The target was the addiction module toxin RelE from Sphingomonadaceae. Its binding site comprised a helix, a neighbouring strand with the loop that follows it, and the N-terminus. The binder was a nanobody (VHH). All structures and effects on binding described here were predicted by computation, and none was measured in a laboratory.

Target sequence: MENGHTIAETQAYIKQAERIGLTAAERAAIKLYLSQHPDTGDLVQGSGGVRKVRFARRGTGKSGGVRVFTFYWRVDEPLYLLAVISKTKQANLSNEQINMLASITKEIKNG

Starting nanobody sequence: EVQLVESGGGVVQPGGSLRLSCAASGFSLSDYIMYWYRQAAGIERELIAAINWGGGTYYVDSVKGRFTISRDNSENTMYLQMNSLRAEDTGLYYCATIDPFPDDDLVLYWGQGTLVTVSS

The two are predicted to dock like this:
Amino acid sequence: MENGHTIAETQAYIKQAERIGLTAAERAAIKLYLSQHPDTGDLVQGSGGVRKVRFARRGTGKSGGVRVFTFYWRVDEPLYLLAVISKTKQANLSNEQINMLASITKEIKNG
Amino acid sequence: EVQLVESGGGVVQPGGSLRLSCAASGFSLSDYIMYWYRQAAGIERELIAAINWGGGTYYVDSVKGRFTISRDNSENTMYLQMNSLRAEDTGLYYCATIDPFPDDDLVLYWGQGTLVTVSS
Repeated sequence: MENGHTIAETQAYIKQAERIGLTAAERAAIKLYLSQHPDTGDLVQGSGGVRKVRFARRGTGKSGGVRVFTFYWRVDEPLYLLAVISKTKQANLSNEQINMLASITKEIKNG
Repeated sequence: EVQLVESGGGVVQPGGSLRLSCAASGFSLSDYIMYWYRQAAGIERELIAAINWGGGTYYVDSVKGRFTISRDNSENTMYLQMNSLRAEDTGLYYCATIDPFPDDDLVLYWGQGTLVTVSS
């Protein structure tokens, strides 16, 4: 468990998590889960390798869920948490948002 | 259906010990990451310990060396042994897990909590 994969949260992710009201407890559980499953989620086409992971909240049904967008491309790099959106706000990213993710992933790959 | 039931809370003096239990039903806890959280009055719940399917453990710095997480797979029960208890350990203690459902959602489940009071 302590030997889970290193997680890097971007400032955009942190601000988005705060805006949608993810609690510190939920953020910790998500982060620890992803450190143990760094390749979980579905690939987002056109994003340069970003994955979408869905998390729901107990007691709110499925409507209170969030989608976390991750990037994990090498075992010697962190798992990046790039963005998070609420299901009630947006089901998927827009094309503009996907292009932004592709730009971010390209920068990460090129160092 | 997934249920988590905590027990073993109580009143203890500083320096004392308690052992909390988390009985799971509806799933095999050995297949999932299991978490302990605590919540003091006026504070958000905080993660304090976790154990994964391979027995790997995690502790926050404030409990390392004092708390030990473990499980008994034959009883489908997780434990938190709490030693050298301090007043700041007072709070509600919850067990939790994240579990994917058939439609690929990861769901955070909580128990109802068990109260630990550390007072002289």

Numbering is sequential along each chain and follows no antibody scheme. Each step introduced substitutions into the running best nanobody and was compared with it. Substitutions were carried forward only where stated.

## Step 1: p.Tyr35Leu

The CDR1 substitution p.Tyr35Leu was predicted to impair binding. Tyr35 had rested against Ala29 and Leu32 of the target helix and hydrogen-bonded to the Ala29 backbone. The variant could not be placed reliably, so a poorer fit of the shorter, wholly apolar leucine was only an inference.

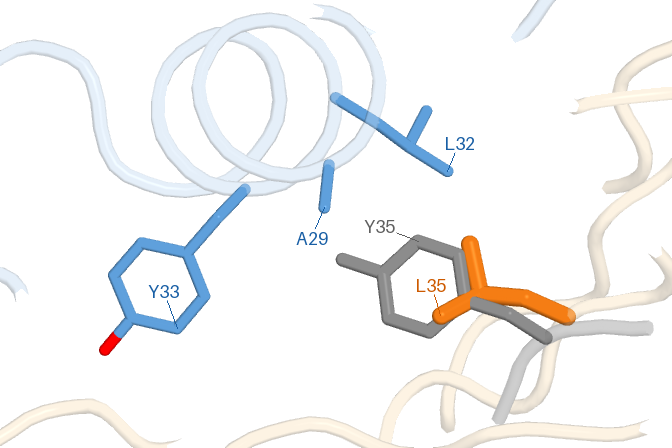
The p.Tyr35Leu site with target Ala29, Leu32 and Tyr33, showing the old side chain in gray, the new one in orange and target residues in blue. Dashes in these pictures mark polar contacts in a single prediction; some don't hold up in repeat predictions, and the text doesn't count them.

## Step 2: p.Asn52Gln

In CDR2, p.Asn52Gln was expected to hurt binding. Asn52 had hydrogen-bonded to target Gln36, and the variant gave no dependable model of the complex. Glutamine keeps the amide but adds a methylene, which suggested that side-chain length mattered.

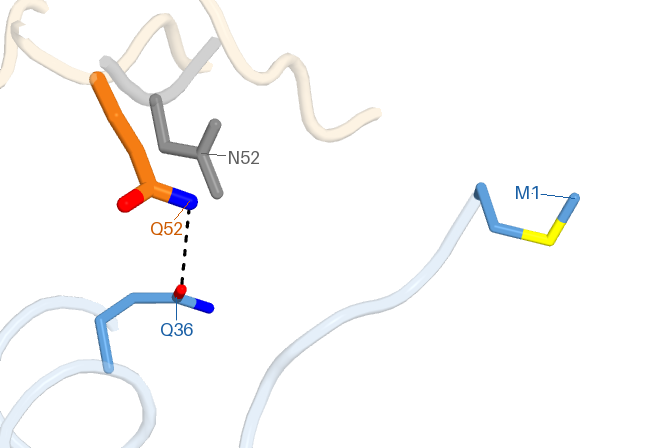
The p.Asn52Gln site with target Met1 and Gln36.

## Step 3: p.Trp53Ser, p.Asp104Gly and p.Asp105Leu

Together, p.Trp53Ser in CDR2 and p.Asp104Gly and p.Asp105Leu in CDR3 were predicted to improve binding greatly, and all were carried forward. Ser53 gave up the tryptophan's packing against target Gln36 and His37, while position 104 still only grazed target Arg54. Asp105 had contacted target Arg54 and Ala56, forming a salt bridge with the former; Leu105 instead lay against Arg54 and Phe55.

Binder Asp103 gained a salt bridge and a backbone hydrogen bond to target Arg54. The loop may thus have added apolar packing while keeping a charge pair, although no substitution could be credited alone.

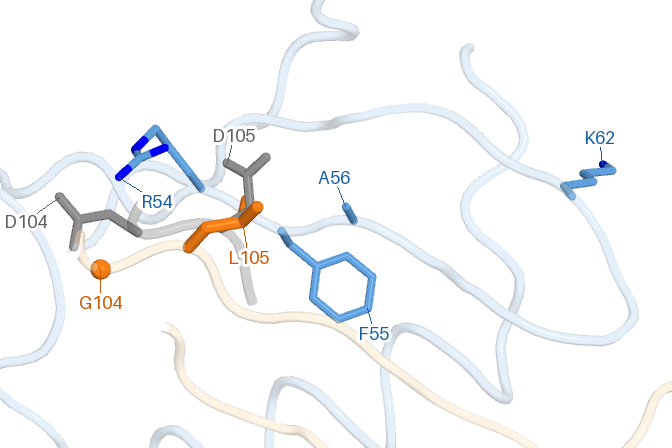
The p.Asp105Leu and p.Asp104Gly sites with target Arg54, Phe55, Ala56 and Lys62.

## Step 4: p.Gly56Glu

Predicted binding was essentially unchanged by p.Gly56Glu in CDR2. Glycine had scarcely reached the target's N-terminus, whereas glutamate contacted Met1, Glu2 and Asn3 and hydrogen-bonded to the latter two. Repulsion from target Glu2 may have offset these gains.

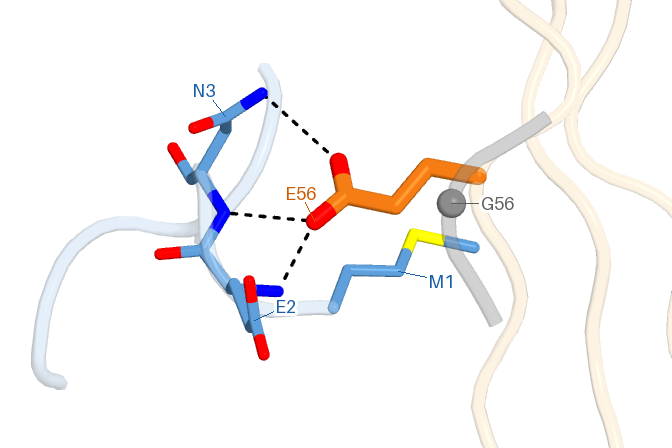
The p.Gly56Glu site with target Met1, Glu2 and Asn3.

## Step 5: p.Leu105Ala

Shortening the side chain with p.Leu105Ala was expected to hurt binding. Leucine had packed against target Arg54 and Phe55, but alanine only brushed Arg54. A methyl group appeared too small to cover this part of the strand.

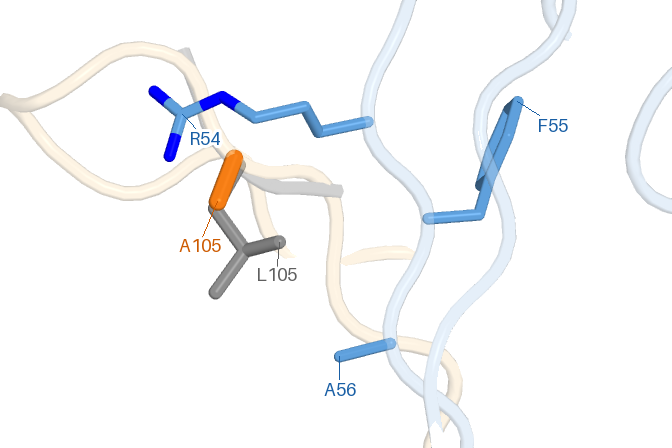
The p.Leu105Ala site with target Arg54, Phe55 and Ala56.

## Step 6: p.Val107Glu

The CDR3 substitution p.Val107Glu was predicted to impair binding severely. Valine had rested on target Arg58; glutamate kept that contact, formed a salt bridge with it and also touched target Ala56. These contacts did not explain the loss, though stripping water from the carboxylate may have cost more than the bridge returned.

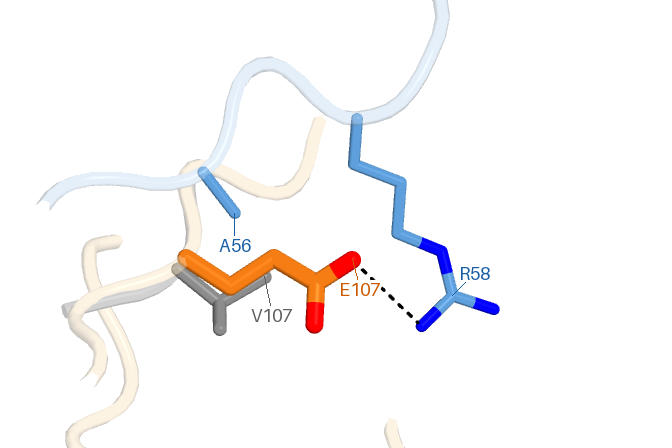
The p.Val107Glu site with target Ala56 and Arg58.

## Step 7: p.Ile33Lys

In CDR1, p.Ile33Lys was expected to hurt binding greatly. Ile33 had sat against Tyr33 and Gln36 of the target helix, and the variant's placement was uncertain. A long, charged side chain probably suited this surface less well than a compact apolar one.

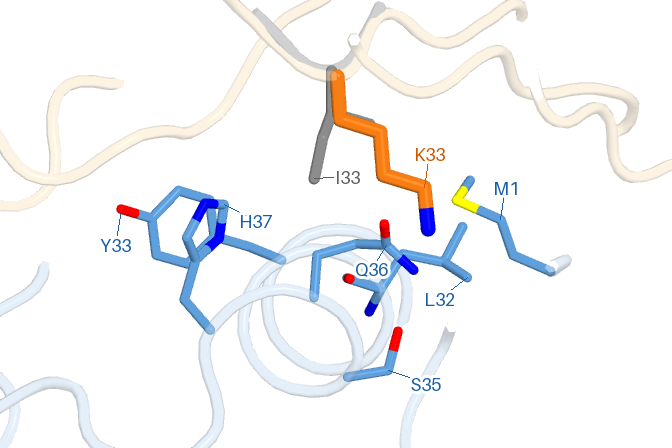
The p.Ile33Lys variant laid onto the earlier design's pose, with target residues including Leu32, Tyr33 and Gln36.

## Step 8: p.Ala50Tyr, p.Gly104Asp and p.Leu108Ile

Combining p.Ala50Tyr in CDR2 with p.Gly104Asp and p.Leu108Ile in CDR3 was predicted to impair binding severely. Ala50 and Gly104 had made only marginal contacts, whereas Leu108 had packed against target Glu26 and Phe55 and formed main-chain hydrogen bonds with Ala56 and Arg58. No reliable complex emerged. Crowding by Tyr50 or altered branching at Ile108 was plausible, but the effects could not be separated.

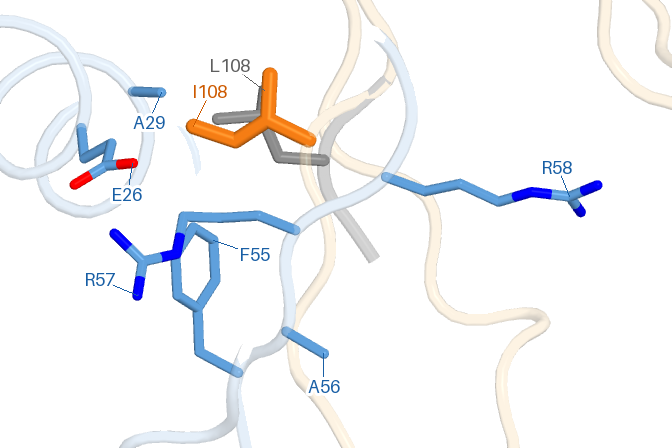
The p.Leu108Ile site, with the variant laid onto the earlier design's pose, beside target Glu26, Phe55, Ala56 and Arg58.

## Step 9: p.Leu106Thr

The CDR3 substitution p.Leu106Thr was expected to hurt binding greatly. Leu106 had nestled against target Tyr33, Val53 and Phe55, while its backbone paired with those of Arg54 and Ala56. The variant could not be positioned with confidence. Threonine was probably too short and polar for this hydrophobic patch between helix and strand.

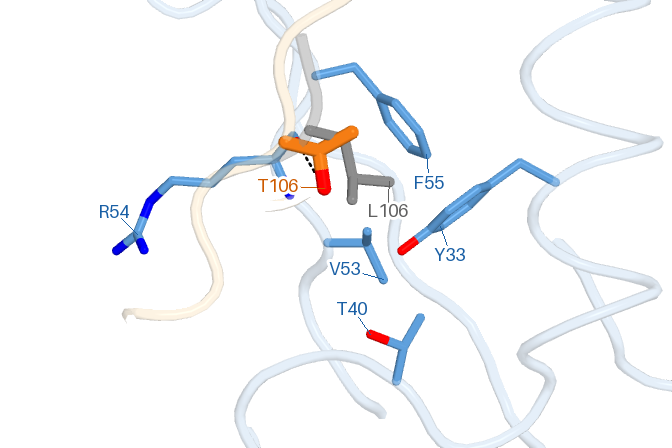
The p.Leu106Thr site with target Tyr33, Thr40, Val53, Arg54 and Phe55.

## Step 10: p.Leu105Arg

Introducing p.Leu105Arg was predicted to impair binding. Arginine stayed against target Arg54 but lost the leucine's contact with Phe55. Binder Asp103 also lost its salt bridge to target Arg54, and binder Leu108 its main-chain hydrogen bond to target Arg58. A positive charge beside these arginines may have unsettled the loop.

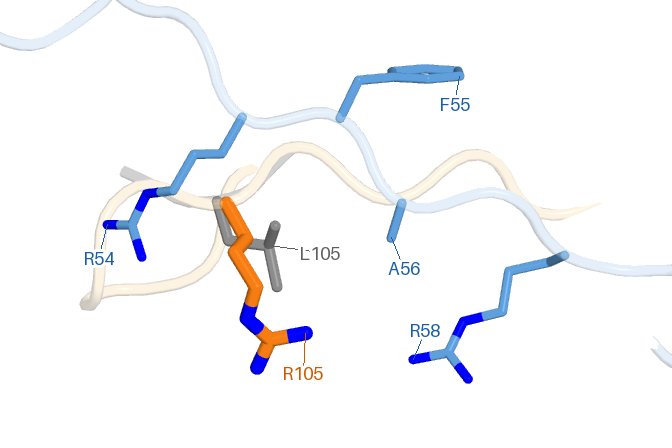
The p.Leu105Arg site with target Arg54, Phe55, Ala56 and Arg58.

## Step 11: p.Asp99Ile

In CDR3, p.Asp99Ile was expected to help binding, and it joined the running best. Neither residue made a persistent target contact. Elsewhere, binder framework Arg45 gained packing against target Ala25, and binder Leu105 against target Ala56. The benefit was presumably indirect, perhaps arising from the conformation of CDR3.

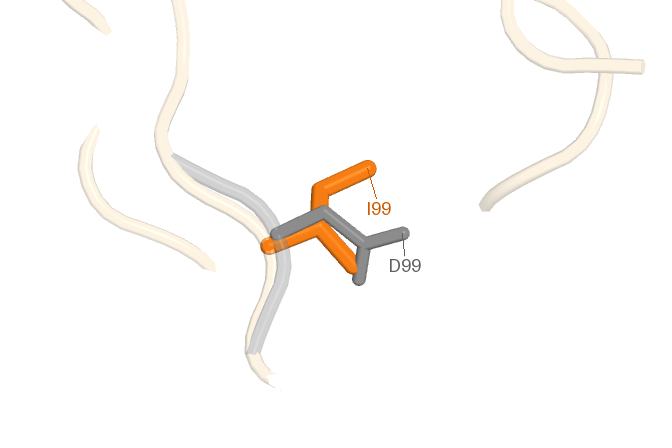
The p.Asp99Ile site, with no target residue near enough to be drawn.

## Step 12: p.Ile33Gln

The substitution p.Ile33Gln was predicted to impair binding. Glutamine exchanged the isoleucine's packing against target Tyr33 and Gln36 for contact with Leu32 and a hydrogen bond to its backbone. Binder Leu47 and Tyr58 also gained contact with target Leu32. Taken with the lysine result, this suggested that apolar packing at binder position 33 was worth more than a polar interaction.

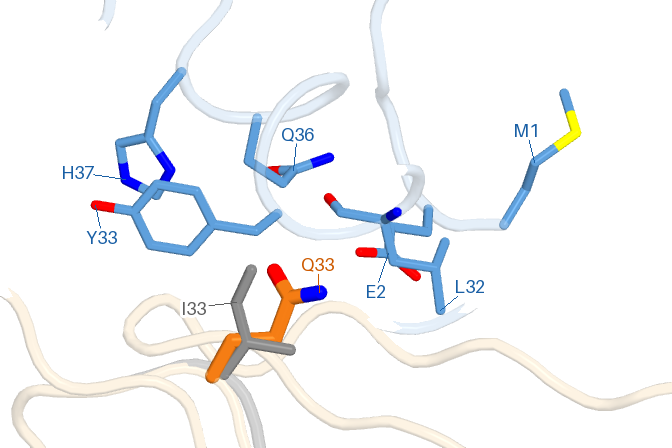
The p.Ile33Gln site with target residues including Leu32, Tyr33 and Gln36.

## Step 13: p.Leu105Ile

With p.Leu105Ile, binding was expected to stay about the same. Isoleucine retained the contacts with target Arg54 and Ala56 but not Phe55. A bulky aliphatic side chain therefore seemed to matter more than the Phe55 contact itself.

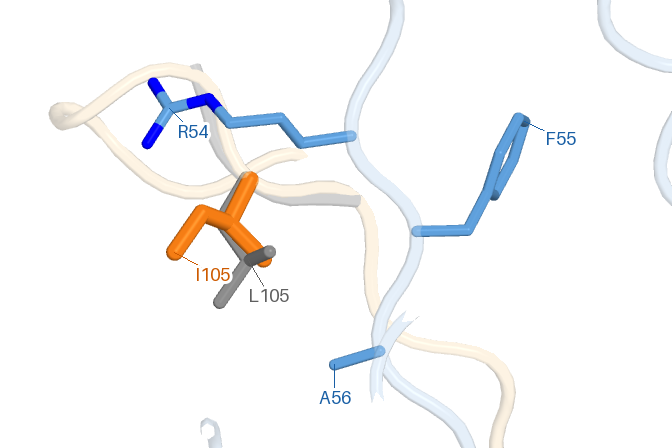
The p.Leu105Ile site with target Arg54, Phe55 and Ala56.

## Step 14: p.Gly56Ser, p.Pro100Arg and p.Leu105Arg

The combination of p.Gly56Ser, p.Pro100Arg and p.Leu105Arg left predicted binding about level. Ser56 gained a hydrogen bond to the backbone of target Glu2, and CDR3 position 100 still only skimmed target Tyr33. Arg105 lost the leucine's packing on the strand and approached the like charge of target Arg58, while binder Arg45 left target Ala25. Because Arg105 alone had been unfavorable, the accompanying substitutions or the Ile99 background may have compensated.

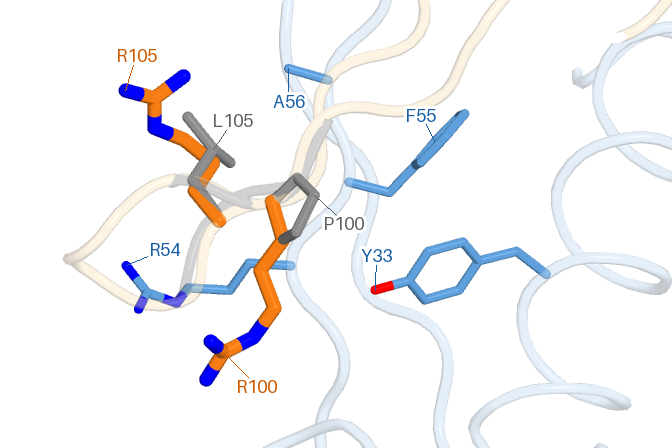
The p.Leu105Arg and p.Pro100Arg sites with target Tyr33, Arg54, Phe55 and Ala56.

## Step 15: p.Ala50Phe

Enlarging the side chain with p.Ala50Phe was expected to hurt binding greatly. Alanine had hardly touched target Met1 and Leu32, whereas phenylalanine packed against Asn3 and Leu32. Binder Glu44 gained a hydrogen bond to the backbone of target Ala24, but binder Leu47 lost target Ala28, and binder Asn52 and Tyr58 lost target Met1. The ring appeared to make room for itself at its neighbours' expense.

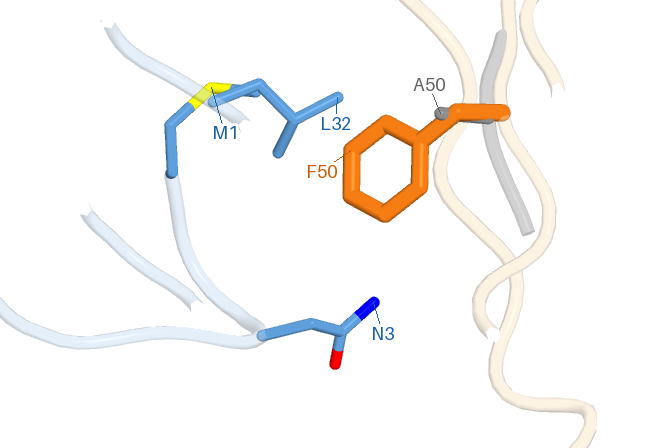
The p.Ala50Phe site with target Met1, Asn3 and Leu32.

## Step 16: p.Tyr35Gln

No appreciable change in binding was predicted for p.Tyr35Gln. Glutamine kept contact with target Leu32 but lost the packing and hydrogen bond at Ala29, and binder Tyr37 lost its bond to the target Ala25 backbone. In exchange, binder Ile33 reached target Leu32, and binder Glu44 bonded to the target Ala24 backbone. The Tyr35 hydrogen bond thus seemed dispensable, and the earlier leucine result may have reflected shape or polarity.

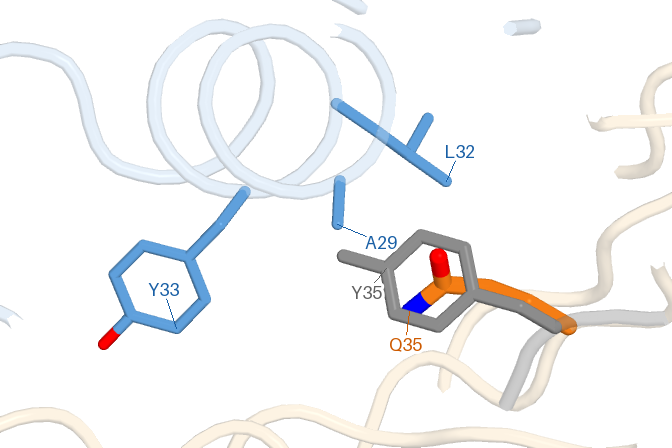
The p.Tyr35Gln site with target Ala29, Leu32 and Tyr33.

## Step 17: p.Thr57Phe, p.Asp103Phe and p.Leu106Phe

Jointly, p.Thr57Phe, p.Asp103Phe and p.Leu106Phe were predicted to impair binding severely. CDR2 position 57 remained peripheral, and Phe103 kept the backbone hydrogen bond to target Arg54. Phe106 retained the leucine's contacts and added target Thr40, while binder Leu105 lost target Ala56. These modest shifts did not account for so large an effect. Overfilling at position 106 and removal of negative charge near target Arg54 were both possible causes.

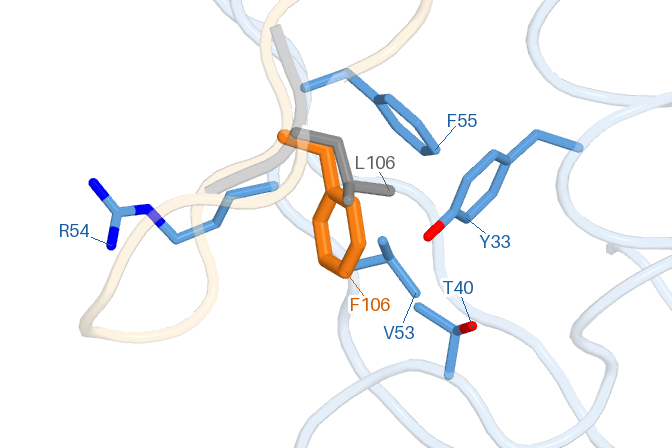
The p.Leu106Phe site with target Tyr33, Thr40, Val53, Arg54 and Phe55.

## Step 18: p.Thr57Ile, p.Leu105Glu and p.Val107Leu

The set p.Thr57Ile, p.Leu105Glu and p.Val107Leu was expected to hurt binding. Position 57 stayed at the fringe of the target's N-terminus. Glu105 kept target Arg54 and Ala56 but lost Phe55, and Leu107 kept target Ala56 but lost Arg58. Reduced apolar packing along this stretch may have contributed, although no substitution was isolated.

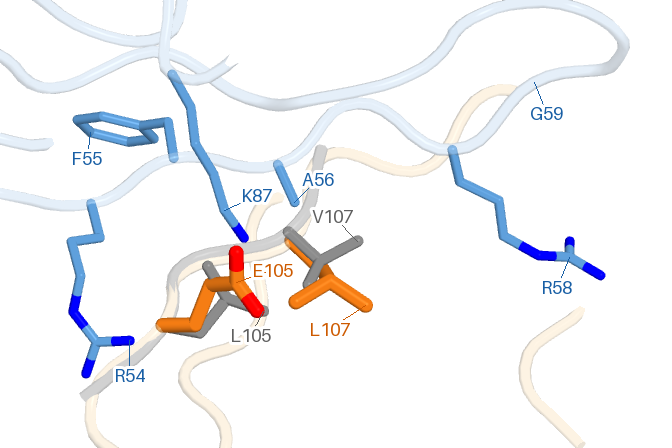
The p.Leu105Glu and p.Val107Leu sites with target residues including Arg54, Phe55, Ala56 and Arg58.

## Step 19: p.Phe101Glu, p.Leu105Ala and p.Val107Glu

Within CDR3, p.Phe101Glu, p.Leu105Ala and p.Val107Glu together were predicted to impair binding. Position 101 had no lasting target contact before or after, and Ala105 retained only target Arg54. Glu107 exchanged packing against target Arg58 for a salt bridge. Binder Leu108 lost its main-chain bond to target Ala56, and binder Arg45 its contact with target Ala25. The direction matched the single substitutions at 105 and 107, but the loss was smaller than for Glu107 alone in the earlier background, suggesting that the effects did not simply add.

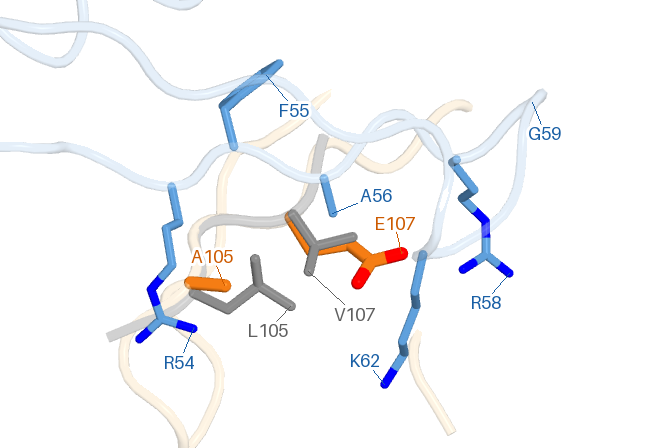
The p.Val107Glu and p.Leu105Ala sites with target residues including Arg54, Phe55, Ala56 and Arg58.

## Final design and target preferences

The overall best was the design from step 11, carrying p.Trp53Ser, p.Asp99Ile, p.Asp104Gly and p.Asp105Leu. It was predicted to bind far better than the starting nanobody, and its interface was modelled with confidence.

Final nanobody sequence: EVQLVESGGGVVQPGGSLRLSCAASGFSLSDYIMYWYRQAAGIERELIAAINSGGGTYYVDSVKGRFTISRDNSENTMYLQMNSLRAEDTGLYYCATIIPFPDGLLVLYWGQGTLVTVSS

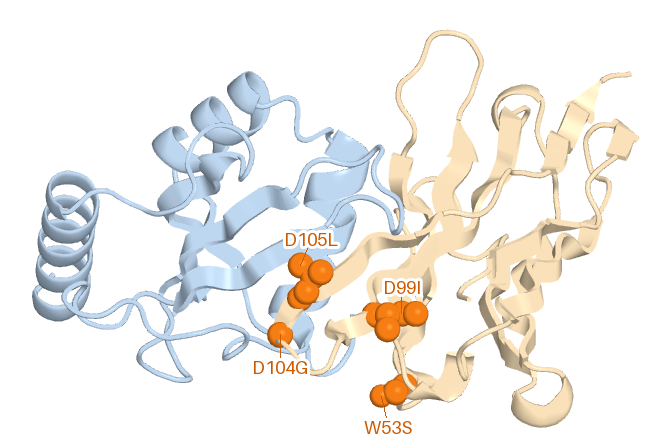
The whole final complex, with the target in pale blue, the binder in pale orange and side chains that differ from the start as orange spheres.

The predictions favored an aliphatic CDR3 stretch, Leu105 to Leu108, running along target Arg54 to Arg58 and held by main-chain hydrogen bonds. They preferred leucine or isoleucine at 105, leucine at 106 against target Tyr33, Val53 and Phe55, and valine at 107. Binder Ile98 adjoined the same patch, and Asp103 bonded to target Arg54. Ile99 was favored without direct contact, while Ser53 and Gly104 were supported only as part of a combination.

At the target helix, the predictions favored apolar Ile33, the short amide of Asn52, a small residue at 50, and tyrosine or glutamine at 35 in the binder. Framework Tyr37, Arg45, Leu47 and Trp110 completed this face but were not varied. The predictions disfavored aromatic bulk at 50, lysine or glutamine at 33, threonine at 106, glutamate at 107 and, in most settings, small or charged residues at 105. Added hydrogen bonds and salt bridges were, by themselves, poor guides to better predicted binding.